Reading a minibinder interface, change by change

A proline on the target, flanked by arginine and aspartate, lies against the glutamine and tyrosine side chains of an 81-residue minibinder. The target is bacterial demethylmenaquinone methyltransferase / 2-methoxy-6-polyprenyl-1,4-benzoquinol methylase. All structures here are computed models, and the binding outcomes are predictions drawn from them, not measurements.

Target sequence: MDDGLSRLFLDNIRGAIPFAGAQIEAMMLVVDAALPEVASFLDLGCGDGILGRAILERYPNAQGTFIDFSETMLNEAKKRYTGQGNAEFIVSDFGRSRWMEDVKKGAPFNVVVSGYAIHHQPDERKKQLFGEIFGLLSPGGVFVNVEHVSSSSKWLGSVSDNLFIDSLYDFHKKGGSTKSREEMAHDFFRRPDKDANILAPVEAQCEWLRSIGFEDVDCYFKVFELAVFGGRRPF

Starting binder: SKEIVELFKKLIDDPNFSPESARYMMRTLQFYAMGTEDKEILRQMVELLRKAQEKFPELKKEAQKYIDYIKDKIKRIEAKE

Here is the predicted structure of the unmutated complex.
Amino acid sequence: MDDGLSRLFLDNIRGAIPFAGAQIEAMMLVVDAALPEVASFLDLGCGDGILGRAILERYPNAQGTFIDFSETMLNEAKKRYTGQGNAEFIVSDFGRSRWMEDVKKGAPFNVVVSGYAIHHQPDERKKQLFGEIFGLLSPGGVFVNVEHVSSSSKWLGSVSDNLFIDSLYDFHKKGGSTKSREEMAHDFFRRPDKDANILAPVEAQCEWLRSIGFEDVDCYFKVFELAVFGGRRPF
Amino acid sequence: SKEIVELFKKLIDDPNFSPESARYMMRTLQFYAMGTEDKEILRQMVELLRKAQEKFPELKKEAQKYIDYIKDKIKRIEAKE
């Protein structure tokens, strides 16, 4: 009863992100194009497991490994799990390299996906983490990052901010809020979690992937600060 | 909003509620605070955040940012009354 309603609130938060479905569709196009099947995947910083579930929708027999800092989110991911049998749900801090031992049982992975998780890491840690992901992929495996990236100018940043504010405004208005868009914008710009985001340009992140040895590196989808990018480990 | 507050009231007392769970709670409360003008719900959010400060002293500064954010919203609502 309480659990069902509470988990619906987590779905509603995702509904406030513009283009969220399109980012997942772009991720799956890359996965499908790169692989005839998926035997094992990692959802890194999985939250409630939405990216891993997208993979399972097409590859229901894949072995899934779900990792997140938050036990609360992993419990939600367990409740929402749609796969056949073998899955691991691991509380681990991938800000530190020891996380690789925690996921070793499922490695090597055909697919590593991450959504809105890596951008909390300092850039030096992002680079290290991409190298760690490379080492955990099977030959021909693919990494896809569904992410929030930095803008190249203040003006482009403001366009992206307005996209988020409009989406938040519409979401809360449908939920009964009487706040004006201006009040919503004020709350958006003052939000405390903004300082936890360490955004990097997608171009720089793609260059880091290339320097590690990923091939077919590109930004597969971009609407301002909303991006899907990644690469493939060579055969 | 009232339902998410009641959920976290139950979860925060669980021995397995971690500092990472508390950070997730902070973001979740921030999100729903944007959409509510119910002062009682907002005050309950502040009390959850204070409880997180007591349970996890390492999060005291971080949680205070969310407390200040929500208290400012309460003040703005009261100023309109």

Binder Ser21, in helix 2, hydrogen-bonds to target Thr72. Is the Ser21Asp variant worse at binding than the starting design?

Prediction: No, it is better. Asp21 bonds to both Ser70 and Thr72 of the target, probably because a carboxylate suits these neighbouring hydroxyls. This variant becomes the running best.

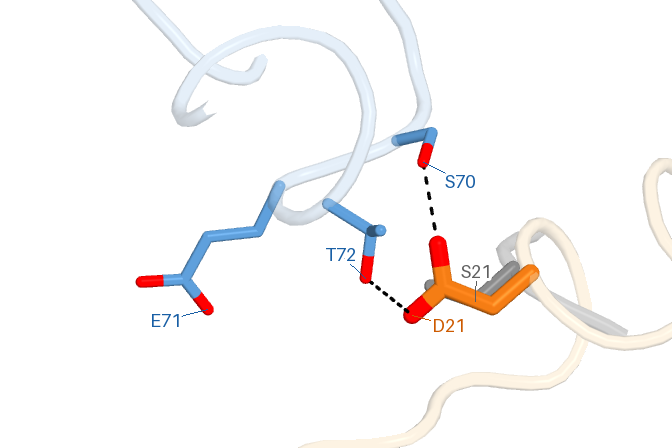
Ser21Asp beside target Ser70 and Thr72, with the old side chain gray, the new one orange and target residues blue. The close-ups each come from a single predicted structure, whose polar contacts are dashed; the text follows the consensus of the predictions, so the two can differ.

Binder loop residue Asp14 grazes target Met1, Glu37 in another loop rests on target Lys179, and Lys75 in helix 4 has no lasting contact. Is Asp14Asn/Glu37Gln/Lys75Glu bad news for binding?

Prediction: Yes, it is bad news. These positions keep much the same contacts, leaving the decline unexplained.

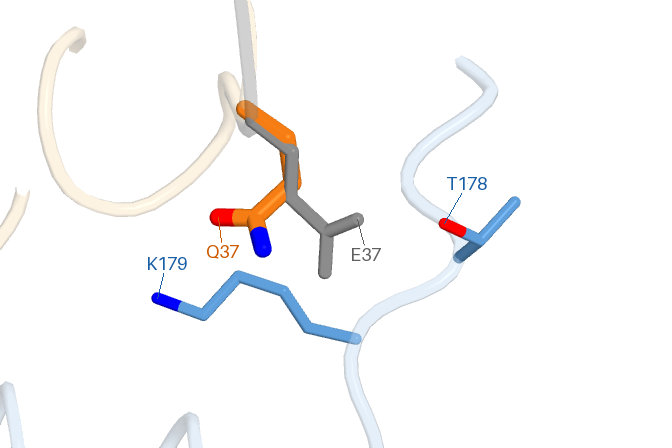
Glu37Gln beside target Thr178 and Lys179.

In binder helix 2, Glu20 touches target Phe69, Asp21 bonds to Ser70 and Thr72, and Met34 lies against Leu168, Asp187 and Arg191. Would you expect Glu20Gln/Asp21Gln/Met34Phe to destabilise the complex?

Prediction: Yes, it is likely much less stable. The binder cannot be placed reliably. Losing the Asp21 carboxylate may contribute, but no change is isolated.

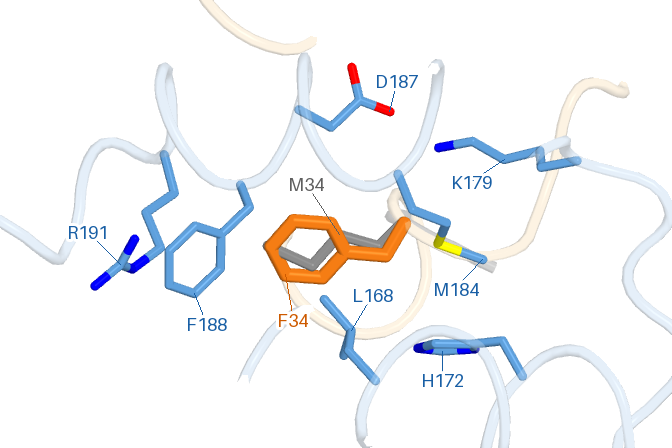
Met34Phe among target Leu168, Asp187 and Arg191.

Binder Leu7 in helix 1 touches target Leu5. In helix 2, Tyr32 bonds to target Leu8 and Asn12, and Gly35 brushes His172 and Ser177. Does Leu7Ile/Tyr32His/Gly35Asn damage the interface?

Prediction: Yes, binding likely suffers greatly. No dependable arrangement emerges, so crowding at the former glycine is only a guess.

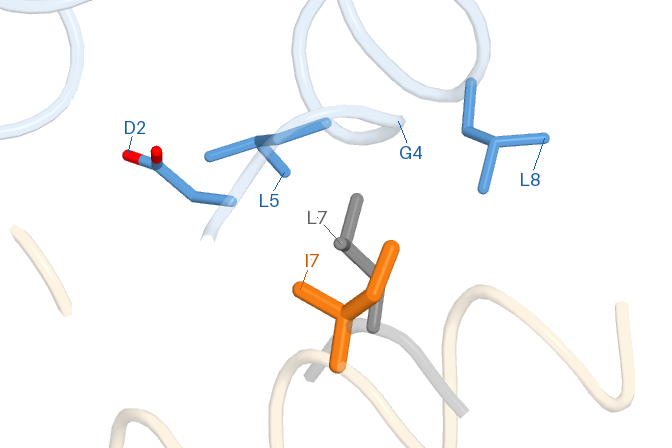
Leu7Ile near target Leu5 and Leu8.

Binder Glu3, in helix 1, only skims target Arg7 and Leu8. Is Glu3Ile worse at binding than the running best?

Prediction: Yes, it is far worse. Ile3 makes no persistent contact, and so small a difference in contacts does not explain the drop.

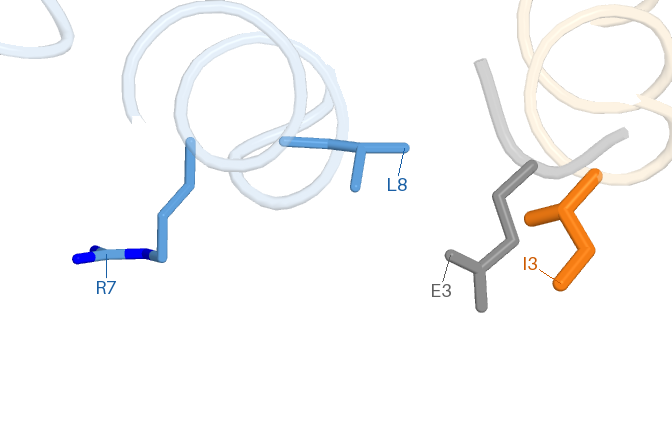
Glu3Ile near target Arg7 and Leu8.

Binder Met34 meets target Leu168, Asp187 and Arg191, while its backbone bonds to Lys179. Is Met34Asp bad news for binding?

Prediction: No, neither good nor bad, and the running best stays. Asp34 loses the packing and sits near the like charge of target Asp187, but keeps the backbone bond, which may matter more here.

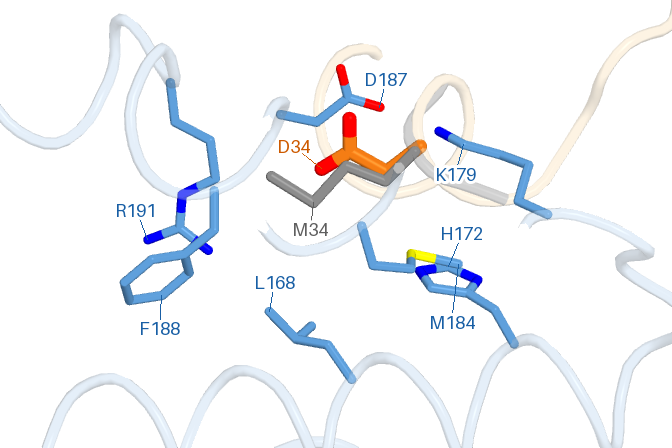
Met34Asp among target Leu168, Lys179 and Asp187.

Binder Asp21 bonds to target Ser70 and Thr72. In helix 4, Tyr66 covers target Pro192 and Asp193, and Tyr69 lies along Asp187 and Arg190 through Pro192. Would you expect Asp21Leu/Tyr66Trp/Tyr69Phe to destabilise the complex?

Prediction: Yes, probably severely. The binder's position is uncertain. Leucine and phenylalanine cannot form side-chain hydrogen bonds, which may be part of the cost.

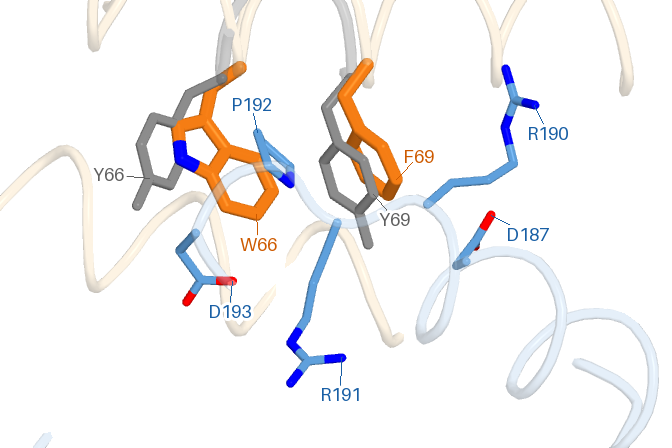
Tyr69Phe and Tyr66Trp beside target Asp187, Pro192 and Asp193.

Binder Gln30, in helix 2, hydrogen-bonds to target Asp193, Gly35 brushes His172 and Ser177, and Arg76 in helix 4 forms a salt bridge with Asp187. Can you tell whether Gln30Asn/Gly35Ser/Arg76Gln damages the interface?

Prediction: Yes, binding likely suffers badly, and no trustworthy complex results. Plausibly the shorter asparagine cannot reach its partner, while neutral glutamine gives up the salt bridge.

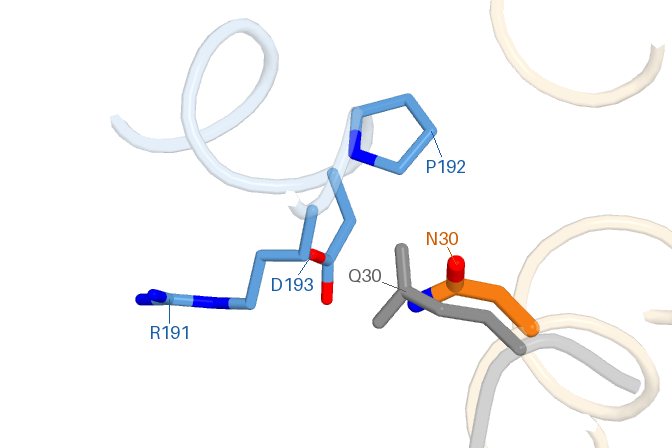
Gln30Asn beside target Arg191, Pro192 and Asp193.

Binder Glu20 rests on target Phe69, Arg27 in helix 2 on Asp193, and Tyr66 on Pro192 and Asp193. Is Glu20Ala/Arg27Pro/Tyr66Leu worse at binding than the running best?

Prediction: Yes, it is worse. Ala20 touches target Phe69 and Ser70, but Pro27 hardly reaches Asp193 and Leu66 keeps only Pro192. Thinner packing around Asp193, or proline straining the helix, could be responsible.

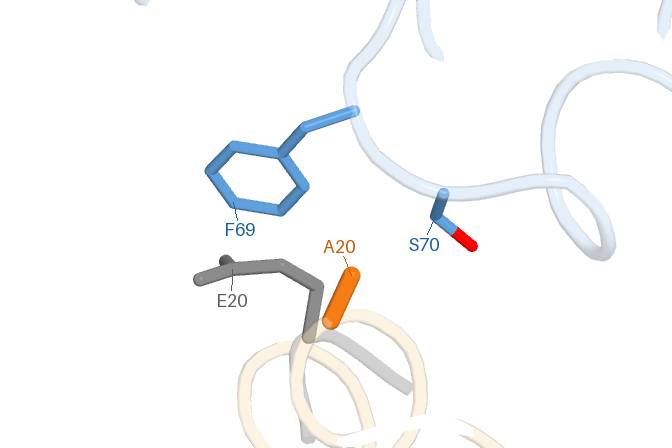
Glu20Ala beside target Phe69 and Ser70.

Binder Leu7 leans on target Leu5. Is Leu7Tyr bad news for binding?

Prediction: No, neither good nor bad, so it is not kept. Tyr7 meets target Phe9 instead, apparently trading one hydrophobic contact for another.

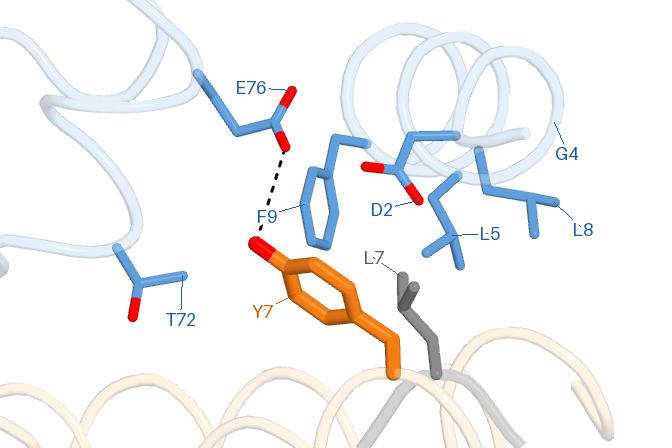
Leu7Tyr near target Leu5, Leu8 and Phe9.

Binder Ile4 in helix 1 touches target Leu8, and Tyr66 touches Pro192 and Asp193. Phe31 in helix 2 nestles among target Asn12, Ile13, Ala16, Leu168, Phe171 and His172. Would you expect Ile4Met/Phe31Trp/Tyr66Gln to destabilise the complex?

Prediction: Yes, it is likely greatly destabilised, with no clear placement for the binder. Tryptophan may overfill that largely hydrophobic pocket, though the other changes could also matter.

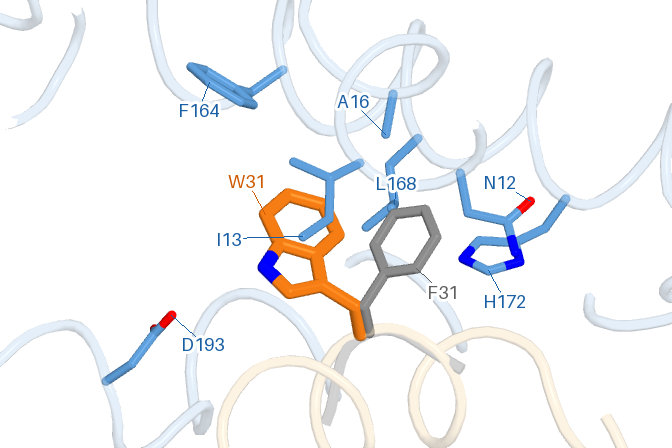
Phe31Trp among target Ile13, Ala16, Leu168 and His172.

In binder helix 1, Ile4 touches target Leu8 and Leu11 touches Met1. Binder Tyr69 bonds to the target's Asp187 backbone and lies along Arg190 through Pro192. Does Ile4Phe/Leu11Arg/Tyr69Val damage the interface?

Prediction: Yes, binding likely suffers. Phe4 spreads over target Leu5, Leu8 and Phe9, but Arg11 merely grazes Asp2 and Val69 retains only Pro192. Binder Gln30 also loses its bonds to target Asp193, suggesting that a large ring at 69 supports this patch.

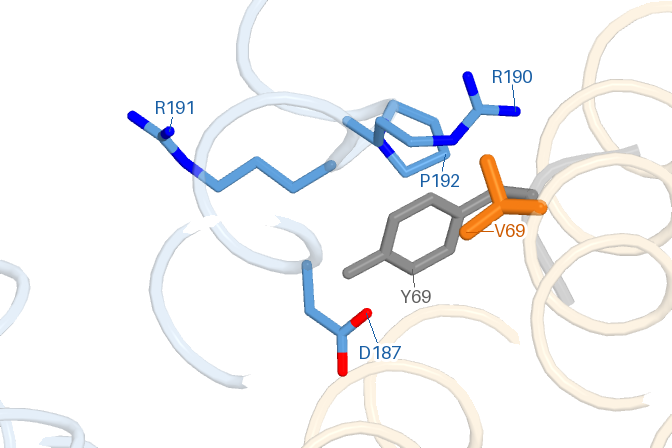
Tyr69Val beside target Asp187, Arg190 and Pro192.

Binder Glu3 skims target Arg7 and Leu8, and Leu7 touches Leu5. Lys73 in helix 4 pairs with target Asp187 but lies near positive Lys179. Is Glu3Asn/Leu7Ala/Lys73Pro worse at binding than the running best?

Prediction: No, it is far better, and becomes the running best. Asn3 and Ala7 touch target Leu5, while Pro73 has no steady contact. The binder's Ala33 backbone now bonds to target Lys179, Met34 reaches His172 and Glu37 meets Thr178. Relieving repulsion between the lysines may let that target loop settle, although proline usually strains helices and no single change can be credited.

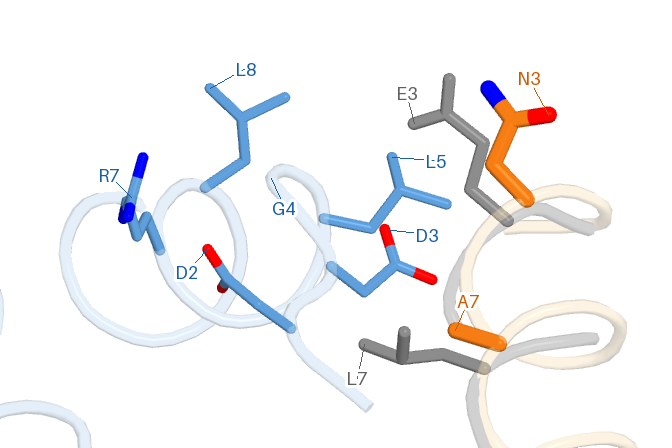
Leu7Ala and Glu3Asn near target Leu5, Arg7 and Leu8.

Binder Asp21 now bonds to target Thr72. In helix 4, Lys65 forms a salt bridge with target Asp195, as Arg76 does with Glu183 and Asp187. Is Asp21Glu/Lys65Glu/Arg76Gln bad news for binding?

Prediction: Yes, very bad news. The modelled placement is unreliable, but removing positive charges that face an acidic surface is a plausible cause.

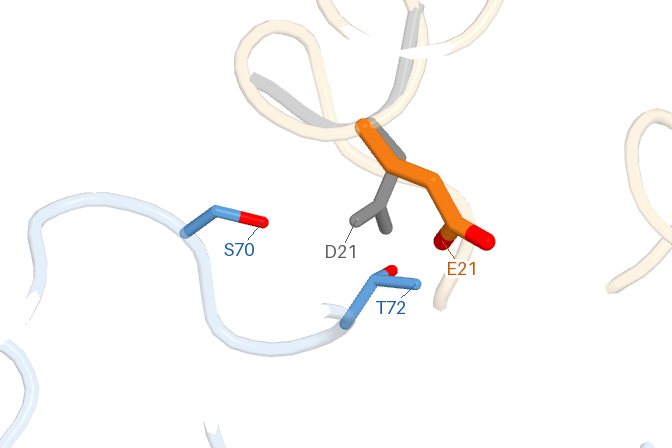
Asp21Glu, laid onto the earlier design's pose, beside target Ser70 and Thr72.

Binder Ala7 touches target Leu5, Tyr32 touches Phe9 and bonds to Asn12, and Tyr69 bonds to the Asp187 backbone. Would you expect Ala7Lys/Tyr32Trp/Tyr69Trp to destabilise the complex?

Prediction: No, it is likely stabilised, and these changes carry forward. Lys7 brushes target Leu5 and Ser6, and Trp32 rests on Asn12. Trp69 keeps the tyrosine's contacts and adds a bond to the target's Arg190 backbone, while binder Gly35 gains a backbone bond to target Ser177. These bonds may explain the gain, though no change was tested alone.

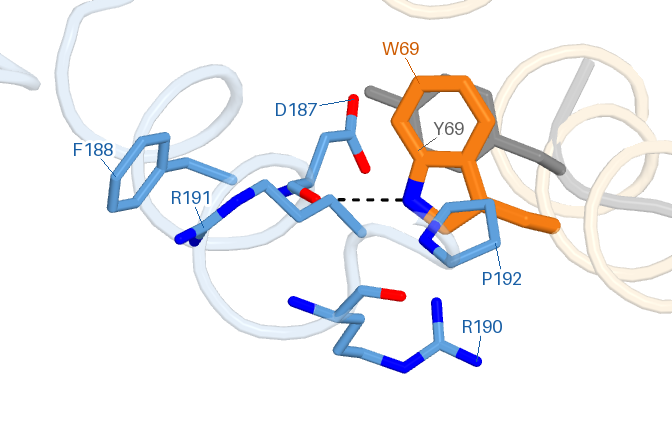
Tyr69Trp beside target Asp187, Arg190 and Pro192.

Binder Leu11 grazes target Met1 and Thr72, Lys65 pairs with Asp195, and Arg76 with Glu183 and Asp187. Does Leu11Ala/Lys65Leu/Arg76Lys damage the interface?

Prediction: Yes, binding likely suffers. Ala11 touches target Met1, Leu65 scarcely reaches Pro192, and Lys76 bonds to His186. The lost salt bridges are the likely cost, even though position 76 stays positive.

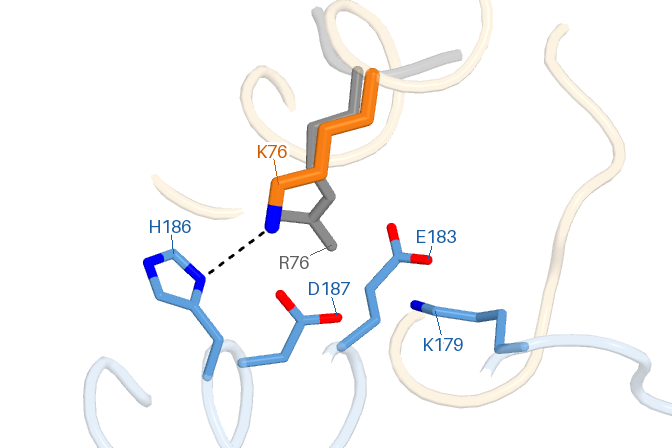
Arg76Lys near target Glu183, His186 and Asp187.

The overall best design carries Glu3Asn/Leu7Lys/Ser21Asp/Tyr32Trp/Tyr69Trp/Lys73Pro. It is predicted to bind far better than the start, with a confidently modelled interface.

Final binder: SKNIVEKFKKLIDDPNFSPEDARYMMRTLQFWAMGTEDKEILRQMVELLRKAQEKFPELKKEAQKYIDWIKDPIKRIEAKE

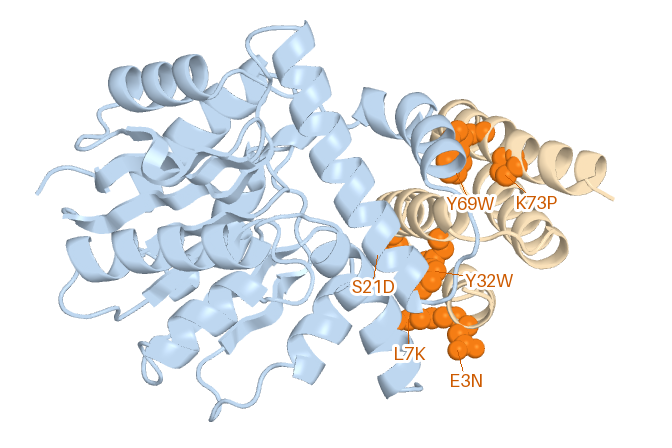
The final complex, with the target pale blue, the binder pale orange and side chains that differ from the start as orange spheres.

For this target, the predictions favor a binder with aspartate at 21, facing target Ser70 and Thr72, the only gain traced to a single change. They also favor a large hydrogen-bonding aromatic at 69, with Gln30 and Tyr66 around target Pro192 and Asp193. Binder Phe31 fills the hydrophobic pocket, Lys65 and Arg76 supply positive charge to acidic partners, and the backbone from Ala33 to Gly35 bonds to the target's Lys179 loop. Binder position 7 accepts varied side chains, and 34 tolerates aspartate.

The predictions argue against isoleucine at binder position 3. Less certainly, since these changes came in groups, they discourage lysine at 73, a small side chain at 69, enlarging Phe31 or Gly35, replacing Gln30 or Tyr66, and giving up the salt bridges at 65 and 76.